Biochemist: The target is a CsgD family DNA-binding transcriptional regulator from Sphingomonas: MGMGDASPHPRDDNALTEREKTTLRLLLAGHDAKSIARELELSVHTVNERLRDARRKLGVASSREAARRLAAS

The starting binder is an antibody Fv, numbered sequentially along each chain: VH: EVQLEESGGGLVTPGGSLRLSCAASGYTFRSYLMSWVRQTPEKRLEWVAFITKRTGEKSYPDTVKGRFTISRDDAKNTLYLQMSSLQSEDTAMYYCTRTENYKMDYWGRGTTLTVSS VL: QAVVTQESALTTSPGETVTLTCRSSTGAVTDGNFANWVQEKPDHLFTGLIGATNKRVAGVPVRFSGSLIGGKAALTITGAQTEDEAIYFCALQYDDTWVFGGGTKLTVL

Folding the sequences together gives this model.
Amino acid sequence: MGMGDASPHPRDDNALTEREKTTLRLLLAGHDAKSIARELELSVHTVNERLRDARRKLGVASSREAARRLAAS
Amino acid sequence: EVQLEESGGGLVTPGGSLRLSCAASGYTFRSYLMSWVRQTPEKRLEWVAFITKRTGEKSYPDTVKGRFTISRDDAKNTLYLQMSSLQSEDTAMYYCTRTENYKMDYWGRGTTLTVSS
Amino acid sequence: QAVVTQESALTTSPGETVTLTCRSSTGAVTDGNFANWVQEKPDHLFTGLIGATNKRVAGVPVRFSGSLIGGKAALTITGAQTEDEAIYFCALQYDDTWVFGGGTKLTVL
């Protein structure tokens, strides 16, 4: 398993974090970024950063699609 | 009446471990974000950790990340701080505090940790 | 990493208005920092006064108010009383972390 030269395997660093999963579940439950921020008592910037990272990891353009893919798994 | 009561402090040698507890009463514990804050011998306050309501998301400053773990047992109305790899700089009075809508409103009376050789 | 700075000490008299400030090393303090003010009285008695810039904790006297002034968080005590002699800490949230200021010792003569 040579790093970067032999393995086409997905890396664990592309897996959703628990923080990203929590954020996506709240989105699917009807929250938006502002109400997620209030629920967690975090900045909206932090919530938006998590949603952006989740979209990147799942290869989707929308956060709601990311949330649906998490729920389907 | 909201009450927060810390316990479990003591004297530990460097490298040691200790778990603090905070017993909460007078409110619906699971519905609030809870934090640990410490006051050093120099009288500075340092935020140590928080854990979100319901979802249990945890956050730490770099100074304790990897050494401290905050947790909660909503059935027992108890907040915990598991501390390992303790250093002299961790000597402080440790407080639990409740946060409602970004306000740290109620504080306990604290429990003392001393890390000394 | 952010540094939060407060006046070391201030002196006021009963009945006077005094304002304590809380400055961020990263720039102007905004509502997105959710500024908190916490009072410490003797024997380690900590009481939350204000959070989210200007939201008073239930039961806190109305003479305590929070605001943003000149890019700093501010705690104003309008009509200071002798029992207000205490140490006052501010805290600012940066994303998912909190940083406390060094505290202001308020003396009421």
């Amino acid at each position: 398993m040579g790093m970067g030269d032999a393995s086409p395997h997905p890396r664990d660093d592309n897996a959703l974090t628990e923080r990203e999963k929590t954020t996506l579940r709240l989105l699917l439950a009807g929250h938006d970024a502002k109400s997620i921020a209030r629920e967690l008592e975090l900045s909206v910037h932090t919530v938006n950063e998590r949603l952006r990272d989740a979209r990147r990891k799942l290869g989707v353009a929308s956060s709601r699609e990311a949330a649906r893919r998490l729920a389907a798994s | 009446e909201v009450q927060l009561e810390e316990s479990g402090g003591g004297l530990v040698t460097p490298g040691g471990s200790l778990r603090l507890s905070c017993a909460a009463s007078g409110y619906t514990f699971r519905s609030y974000l809870m934090s640990w804050v410490r006051q050093t011998p120099e009288k500075r306050l340092e935020w140590v950790a928080f854990i979100t309501k319901r979802t249990g998301e945890k956050s730490y400053p770099d100074t304790v990340k990897g050494r401290f773990t905050i947790s909660r047992d909503d059935a027992k109305n108890t907040l915990y701080l598991q501390m390992s790899s303790l250093q002299s700089e961790d000597t402080a009075m440790y407080y639990c505090t409740r946060t409602e809508n970004y306000k740290m409103d109620y504080w306990g009376r604290g429990t003392t940790l001393t890390v000394s050789s | 990493q952010a540094v939060v700075t407060q006046e070391s000490a201030l002196t006021t008299s009963p009945g006077e208005t005094v304002t304590l400030t809380c400055r961020s090393s990263t720039g102007a303090v905004t509502d997105g920092n959710f500024a908190n003010w916490v009072q410490e009285k003797p024997d380690h008695l900590f009481t939350g006064l204000i959070g989210a810039t200007n939201k008073r904790v239930a039961g806190v006297p109305v003479r305590f108010s929070g605001s943003l002034i000149g890019g700093k968080a501010a705690l104003t005590i309008t009509g200071a009383q002798t029992e207000d002699e205490a140490i006052y800490f501010c805290a600012l949230q940066y994303d998912d972390t909190w940083v406390f200021g060094g505290g202001t010792k308020l003396t009421v003569l």

How does it sit on the target?

Structural biologist: It has no reliable placement. All the structures and binding outcomes we discuss are computed rather than measured.

Biochemist: True or false: heavy-chain p.Lys53Ser + light-chain p.Asp95Leu is predicted to bind less tightly than this starting baseline.

Structural biologist: True, predicted binding weakens. CDR-H2 loses a positive charge, and CDR-L3 trades an acid for a hydrophobic side chain. Neither design has a dependable pose, so contacts cannot explain it.

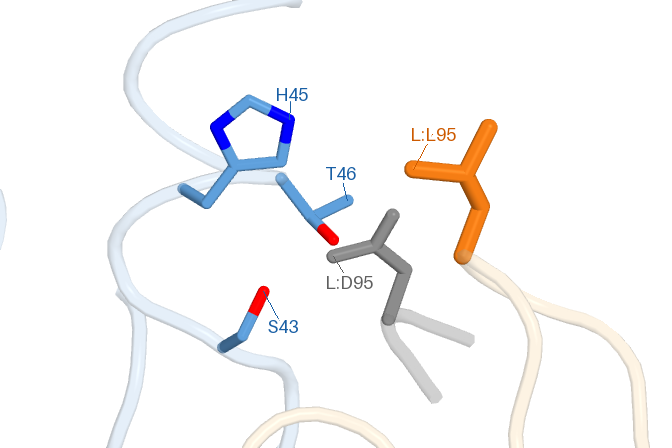
Light-chain p.Asp95Leu, old side chain gray and new orange, with target Ser43, His45 and Thr46 in blue. Only one of the repeated predictions is pictured each time, with dashes for its possible hydrogen bonds; a bond that most other predictions lack is treated as absent in the text.

Biochemist: Does heavy-chain p.Lys53Tyr lose or gain affinity?

Structural biologist: It loses predicted affinity. An aromatic ring replaces the flexible cation, but the placement remains too uncertain to say why that hurts.

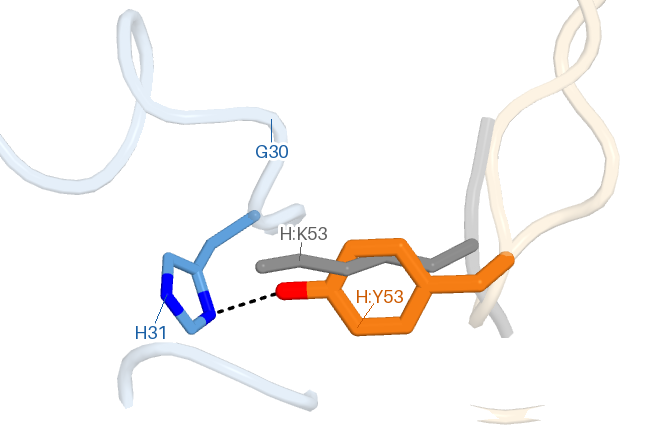
Heavy-chain p.Lys53Tyr with target Gly30 and His31, the old binder overlaid on the new pose.

Biochemist: What is your verdict on heavy-chain p.Lys53Arg + p.Glu100Arg?

Structural biologist: Favourable; predicted binding goes up, and this becomes the baseline. A defined pose emerges, with heavy-chain Arg53 forming a salt bridge to target Glu39, and Arg100, in CDR-H3, grazing target Glu41. Extra positive charge plausibly suits this acidic patch, though neither mutation can be credited alone.

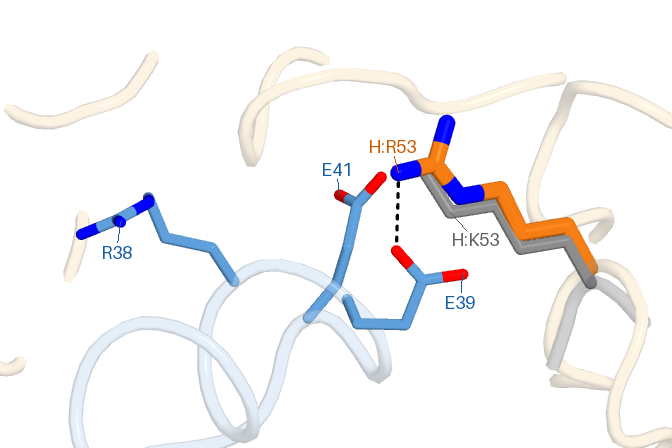
Heavy-chain p.Lys53Arg with target Arg38, Glu39 and Glu41.

Biochemist: How does binding shift, if at all, with light-chain p.Phe34Asp + p.Asp96Glu?

Structural biologist: Sharply downward, in the prediction. Light-chain Phe34, in CDR-L1, rests against target Ser43, while Asp96, in CDR-L3, pairs with target Arg19. The variant has no clear pose; losing the ring or lengthening the acid could each be responsible.

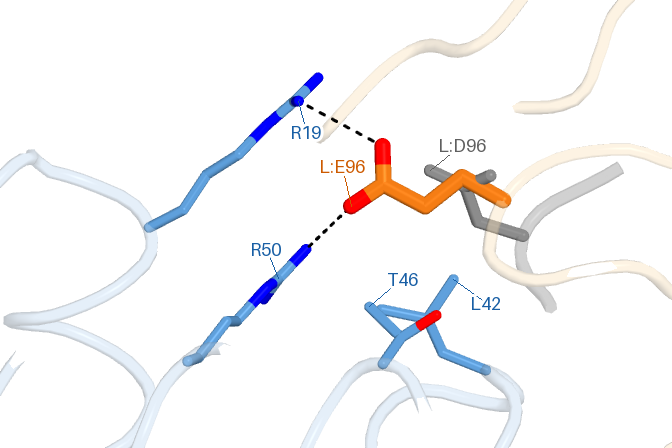
Light-chain p.Asp96Glu with target Arg19, Leu42, Thr46 and Arg50.

Biochemist: Is binding enhanced by heavy-chain p.Glu57Gln + light-chain p.Phe34Trp?

Structural biologist: No, predicted binding is greatly diminished, and the placement becomes uncertain. Heavy-chain Glu57, in CDR-H2, forms salt bridges with target Arg19 and Arg50, which neutral glutamine cannot do. Tryptophan may also be too bulky beside target Ser43.

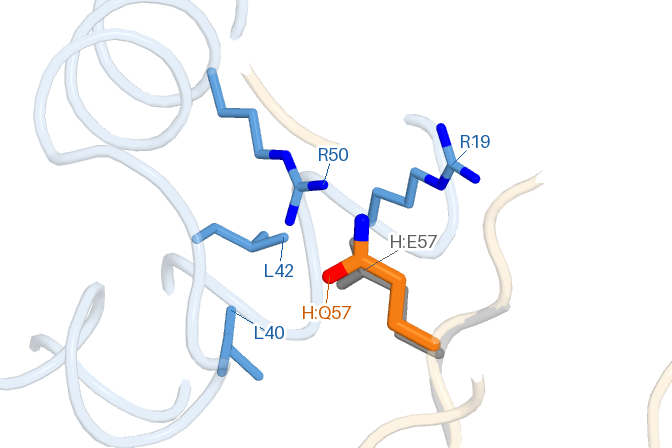
Heavy-chain p.Glu57Gln overlaid on the earlier pose, with target Arg19, Leu40, Leu42 and Arg50.

Biochemist: Is light-chain p.Gln93Leu a gain-of-affinity mutation?

Structural biologist: No, it reduces computed affinity. This CDR-L3 glutamine hydrogen-bonds to the backbone of target Glu41. Leucine's side chain cannot, which may be why the variant lacks a settled pose.

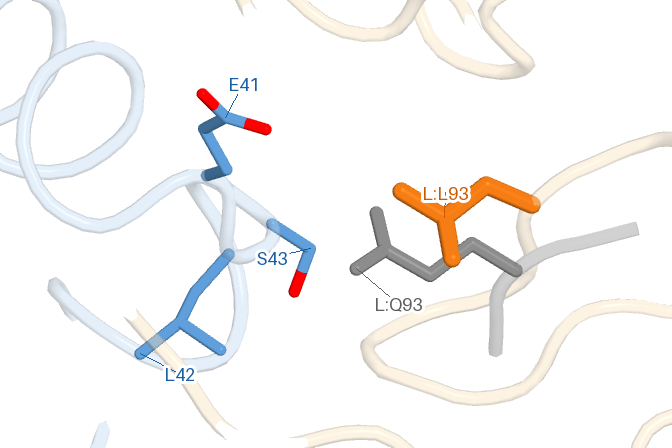
Light-chain p.Gln93Leu with target Glu41, Leu42 and Ser43.

Biochemist: True or false: heavy-chain p.Arg53Phe is expected to bind less tightly than the baseline.

Structural biologist: True, it is predicted to bind far less tightly. Phenylalanine offers bulk but no charge to pair with target Glu39, and no reliable pose remains. That suggests the salt bridge helps anchor the binder.

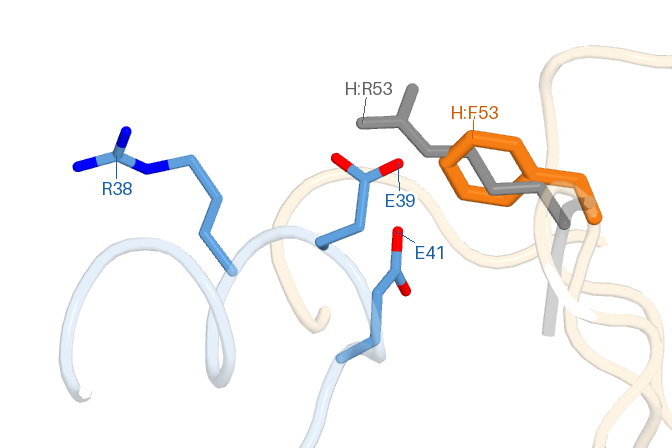
Heavy-chain p.Arg53Phe with target Arg38, Glu39 and Glu41.

Biochemist: Is affinity lost or gained with heavy-chain p.Arg53His + p.Tyr102Asp?

Structural biologist: Much predicted affinity is lost, along with the defined pose. Heavy-chain Tyr102, in CDR-H3, hydrogen-bonds to the target backbone at Ala37, Arg38 and Leu42, and lies against Arg38, Glu41 and Leu42. Aspartate lacks that reach and surface, while the shorter, mostly neutral histidine probably serves target Glu39 poorly. Either could matter.

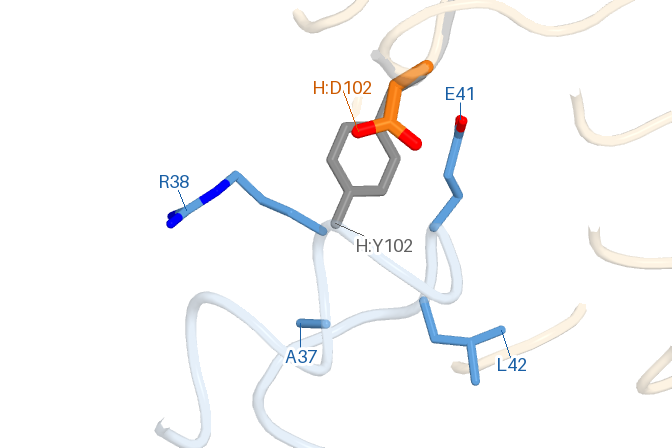
Heavy-chain p.Tyr102Asp overlaid on the earlier pose, with target Ala37, Arg38, Glu41 and Leu42.

Biochemist: How would you judge heavy-chain p.Glu57Ala + p.Tyr102Phe?

Structural biologist: Very unfavourable; modelled binding drops steeply, leaving no trustworthy placement. Alanine removes the charge facing target Arg19 and Arg50. Phenylalanine keeps the ring but lacks the hydroxyl that bonds to the target backbone. The two effects cannot be separated here.

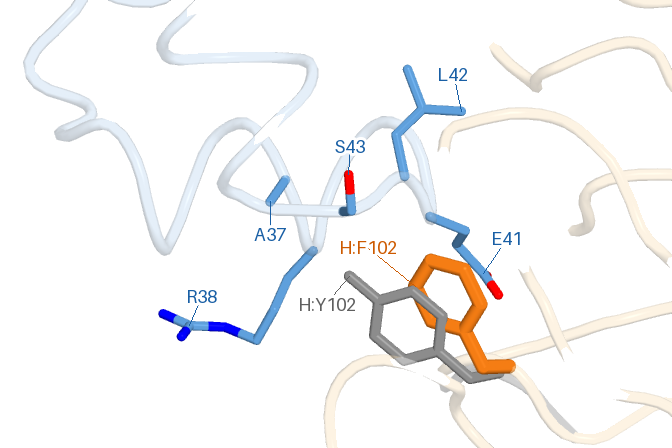
Heavy-chain p.Tyr102Phe overlaid on the earlier pose, with target Ala37, Arg38, Glu41, Leu42 and Ser43.

Biochemist: Does binding shift with heavy-chain p.Leu33Tyr?

Structural biologist: Predicted binding stays about level, so the baseline stands. This CDR-H1 leucine leans on target Glu41. Tyrosine covers target Glu39, Leu40 and Glu41 and hydrogen-bonds to the backbone of Arg38 and Glu39. Light-chain Phe34 also gains contact with target Leu42, and light-chain Asp96 a salt bridge to target Arg50. However, heavy-chain Glu57 loses target Arg19, and light-chain Asp95 its hydrogen bond to target His45, so the changes may cancel.

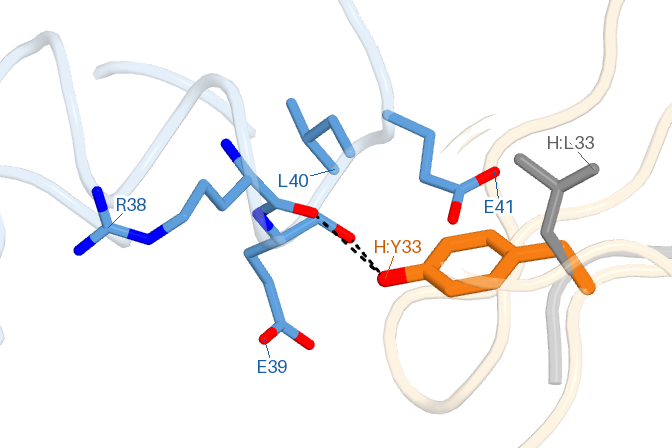
Heavy-chain p.Leu33Tyr with target Arg38, Glu39, Leu40 and Glu41.

Biochemist: Does heavy-chain p.Thr99Tyr enhance binding?

Structural biologist: Yes, predicted binding is enhanced, and the mutation is kept. Both side chains at this CDR-H3 position only brush target Glu41, so the benefit may be indirect. New packing appears between heavy-chain Arg53 and target Glu39, light-chain Phe34 and target Leu42, and light-chain Asp95 and target Thr46. That aspartate gives up its bond to target His45, and heavy-chain Thr55 loses contact with target Leu40.

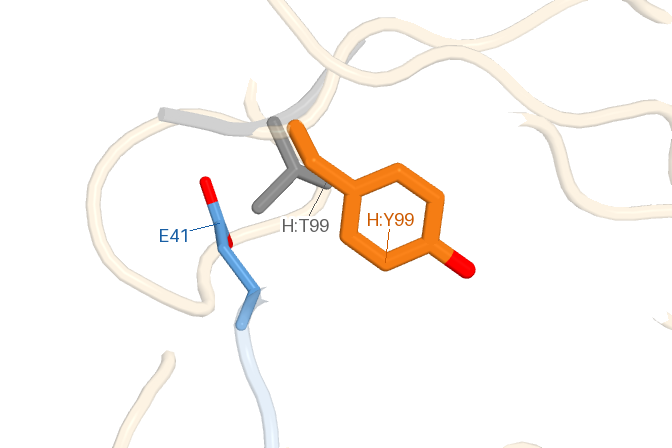
Heavy-chain p.Thr99Tyr with target Glu41.

Biochemist: Is heavy-chain p.Arg53Ala + p.Asn101Val a gain-of-affinity pair?

Structural biologist: No, computed affinity falls heavily and the pose becomes doubtful. Alanine cannot replace the arginine's salt bridge to target Glu39 or its hydrogen bond to the target's Arg38 backbone. Heavy-chain Asn101, in CDR-H3, only skims target Glu41, but its replacement may contribute too.

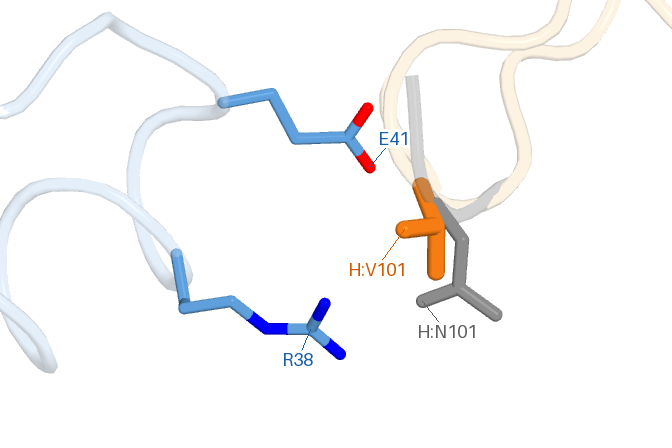
Heavy-chain p.Asn101Val overlaid on the earlier pose, with target Arg38 and Glu41.

Biochemist: True or false: heavy-chain p.Arg53Glu + p.Ser59Gly weakens predicted binding.

Structural biologist: True, the predicted loss is large, with no convincing pose. The charge reversal would put an acid opposite target Glu39, probably repelling it. Heavy-chain Ser59 hardly reaches target Arg19, though glycine could loosen CDR-H2.

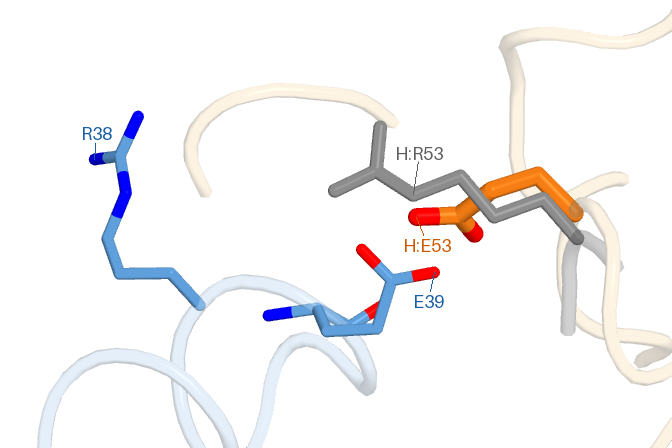
Heavy-chain p.Arg53Glu overlaid on the earlier pose, with target Arg38 and Glu39.

Biochemist: Does heavy-chain p.Thr55Val lose or gain affinity?

Structural biologist: It gains predicted affinity and joins the baseline. Threonine and valine at this CDR-H2 position both nestle against Thr22 and Leu26 on a target helix. Swapping a hydroxyl for a methyl preserves the shape and probably suits that largely nonpolar surface better.

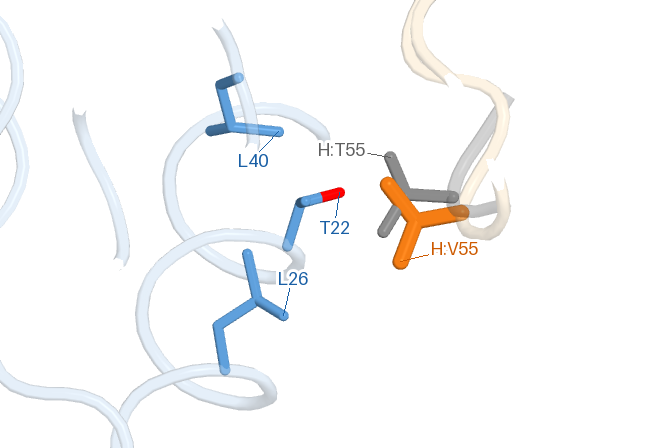
Heavy-chain p.Thr55Val with target Thr22, Leu26 and Leu40.

Biochemist: What is the verdict on light-chain p.Phe34Ser?

Structural biologist: Strongly unfavourable; expected binding plunges, and the binder can no longer be placed reliably. The baseline ring covers target Leu42 and Ser43. Small, polar serine presumably leaves that loop surface unsupported.

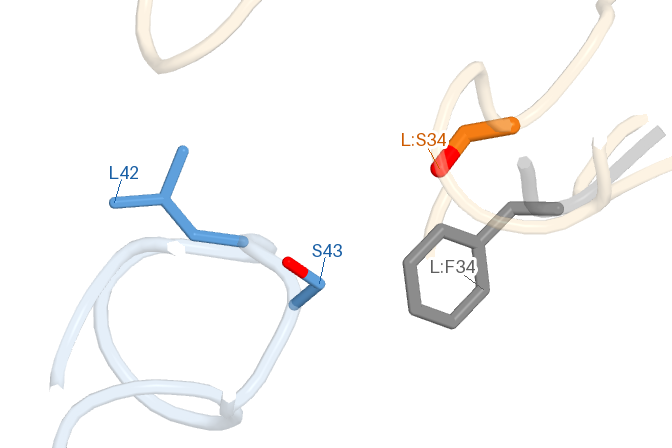
Light-chain p.Phe34Ser with target Leu42 and Ser43.

Biochemist: How does binding shift, if at all, with heavy-chain p.Phe50His + light-chain p.Gly32Asn?

Structural biologist: Predicted binding shifts far upward, and both are carried forward. In CDR-H2, heavy-chain Phe50 scarcely meets target Leu40, and histidine makes no consistent target contact. In CDR-L1, asparagine fits against target Ser43, which glycine only grazes. That packing may help, but it hardly explains so large a gain, and neither mutation is tested alone.

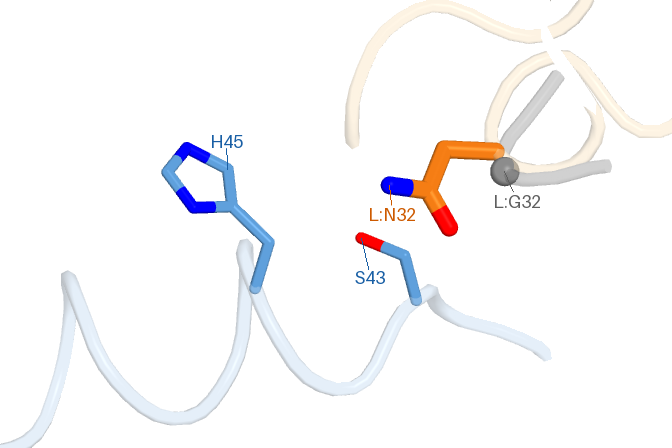
Light-chain p.Gly32Asn with target Ser43 and His45.

Biochemist: On this baseline, is binding enhanced by heavy-chain p.Leu33Tyr?

Structural biologist: No, modelled binding is greatly diminished. Tyrosine keeps leucine's contact with target Glu41, adds packing against target Leu40, and hydrogen-bonds to the target backbone at Glu39 and Leu40. Those contacts don't explain the loss. A mutation tolerated in one background can evidently be costly in another.

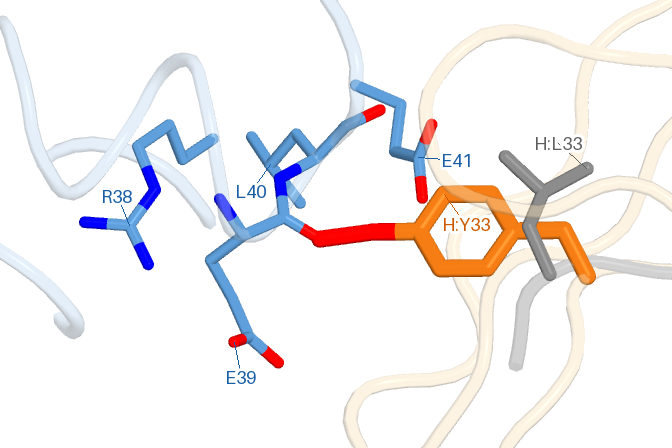
Heavy-chain p.Leu33Tyr with target Arg38, Glu39, Leu40 and Glu41.

Biochemist: Which design is best overall?

Structural biologist: The one carrying heavy-chain p.Phe50His + p.Lys53Arg + p.Thr55Val + p.Thr99Tyr + p.Glu100Arg and light-chain p.Gly32Asn: VH: EVQLEESGGGLVTPGGSLRLSCAASGYTFRSYLMSWVRQTPEKRLEWVAHITRRVGEKSYPDTVKGRFTISRDDAKNTLYLQMSSLQSEDTAMYYCTRYRNYKMDYWGRGTTLTVSS VL: QAVVTQESALTTSPGETVTLTCRSSTGAVTDNNFANWVQEKPDHLFTGLIGATNKRVAGVPVRFSGSLIGGKAALTITGAQTEDEAIYFCALQYDDTWVFGGGTKLTVL

It is predicted to bind far better than the start, with a well-defined interface.

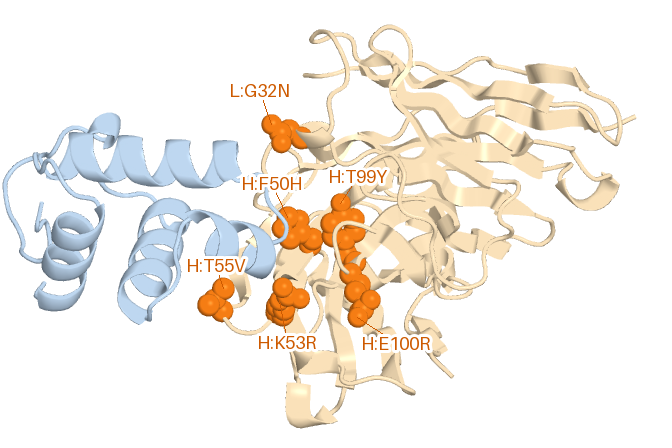
The whole final complex, target pale blue and binder pale orange, with side chains that differ from the start as orange spheres.

Biochemist: So what does this target want from a binder?

Structural biologist: The predictions favour matching charges on two patches. Heavy-chain Arg53 and Arg54 pair with target Glu39. On the basic patch, heavy-chain Glu57 pairs with target Arg50, and light-chain Asp96 with target Arg19 and Arg50.

Around the target loop from Glu41 to Ser43, they favour backbone hydrogen bonds and close packing. Heavy-chain Tyr102 and light-chain Gln93 supply polar groups to the target backbone, while heavy-chain Leu33 and light-chain Asn32 and Phe34 line the loop. Heavy-chain Asn101 and light-chain Asp95 add hydrogen bonds to target Arg38 and Thr46, respectively. Target Thr22 and Leu26 suit a small hydrophobic side chain, heavy-chain Val55. Heavy-chain Tyr99 is worth keeping despite little direct contact, as are His50 and Arg100, although each of those arrives in a pair.

The predictions argue against replacing heavy-chain Arg53, putting leucine at light-chain 93, or removing the ring at light-chain 34. Designs altering heavy-chain Glu57 or Tyr102, or light-chain Asp96, also fare badly, though always alongside another mutation. Finally, they give no reason to add bulk just for contacts: tyrosine at heavy-chain 33 touches more of the target without improving predicted binding.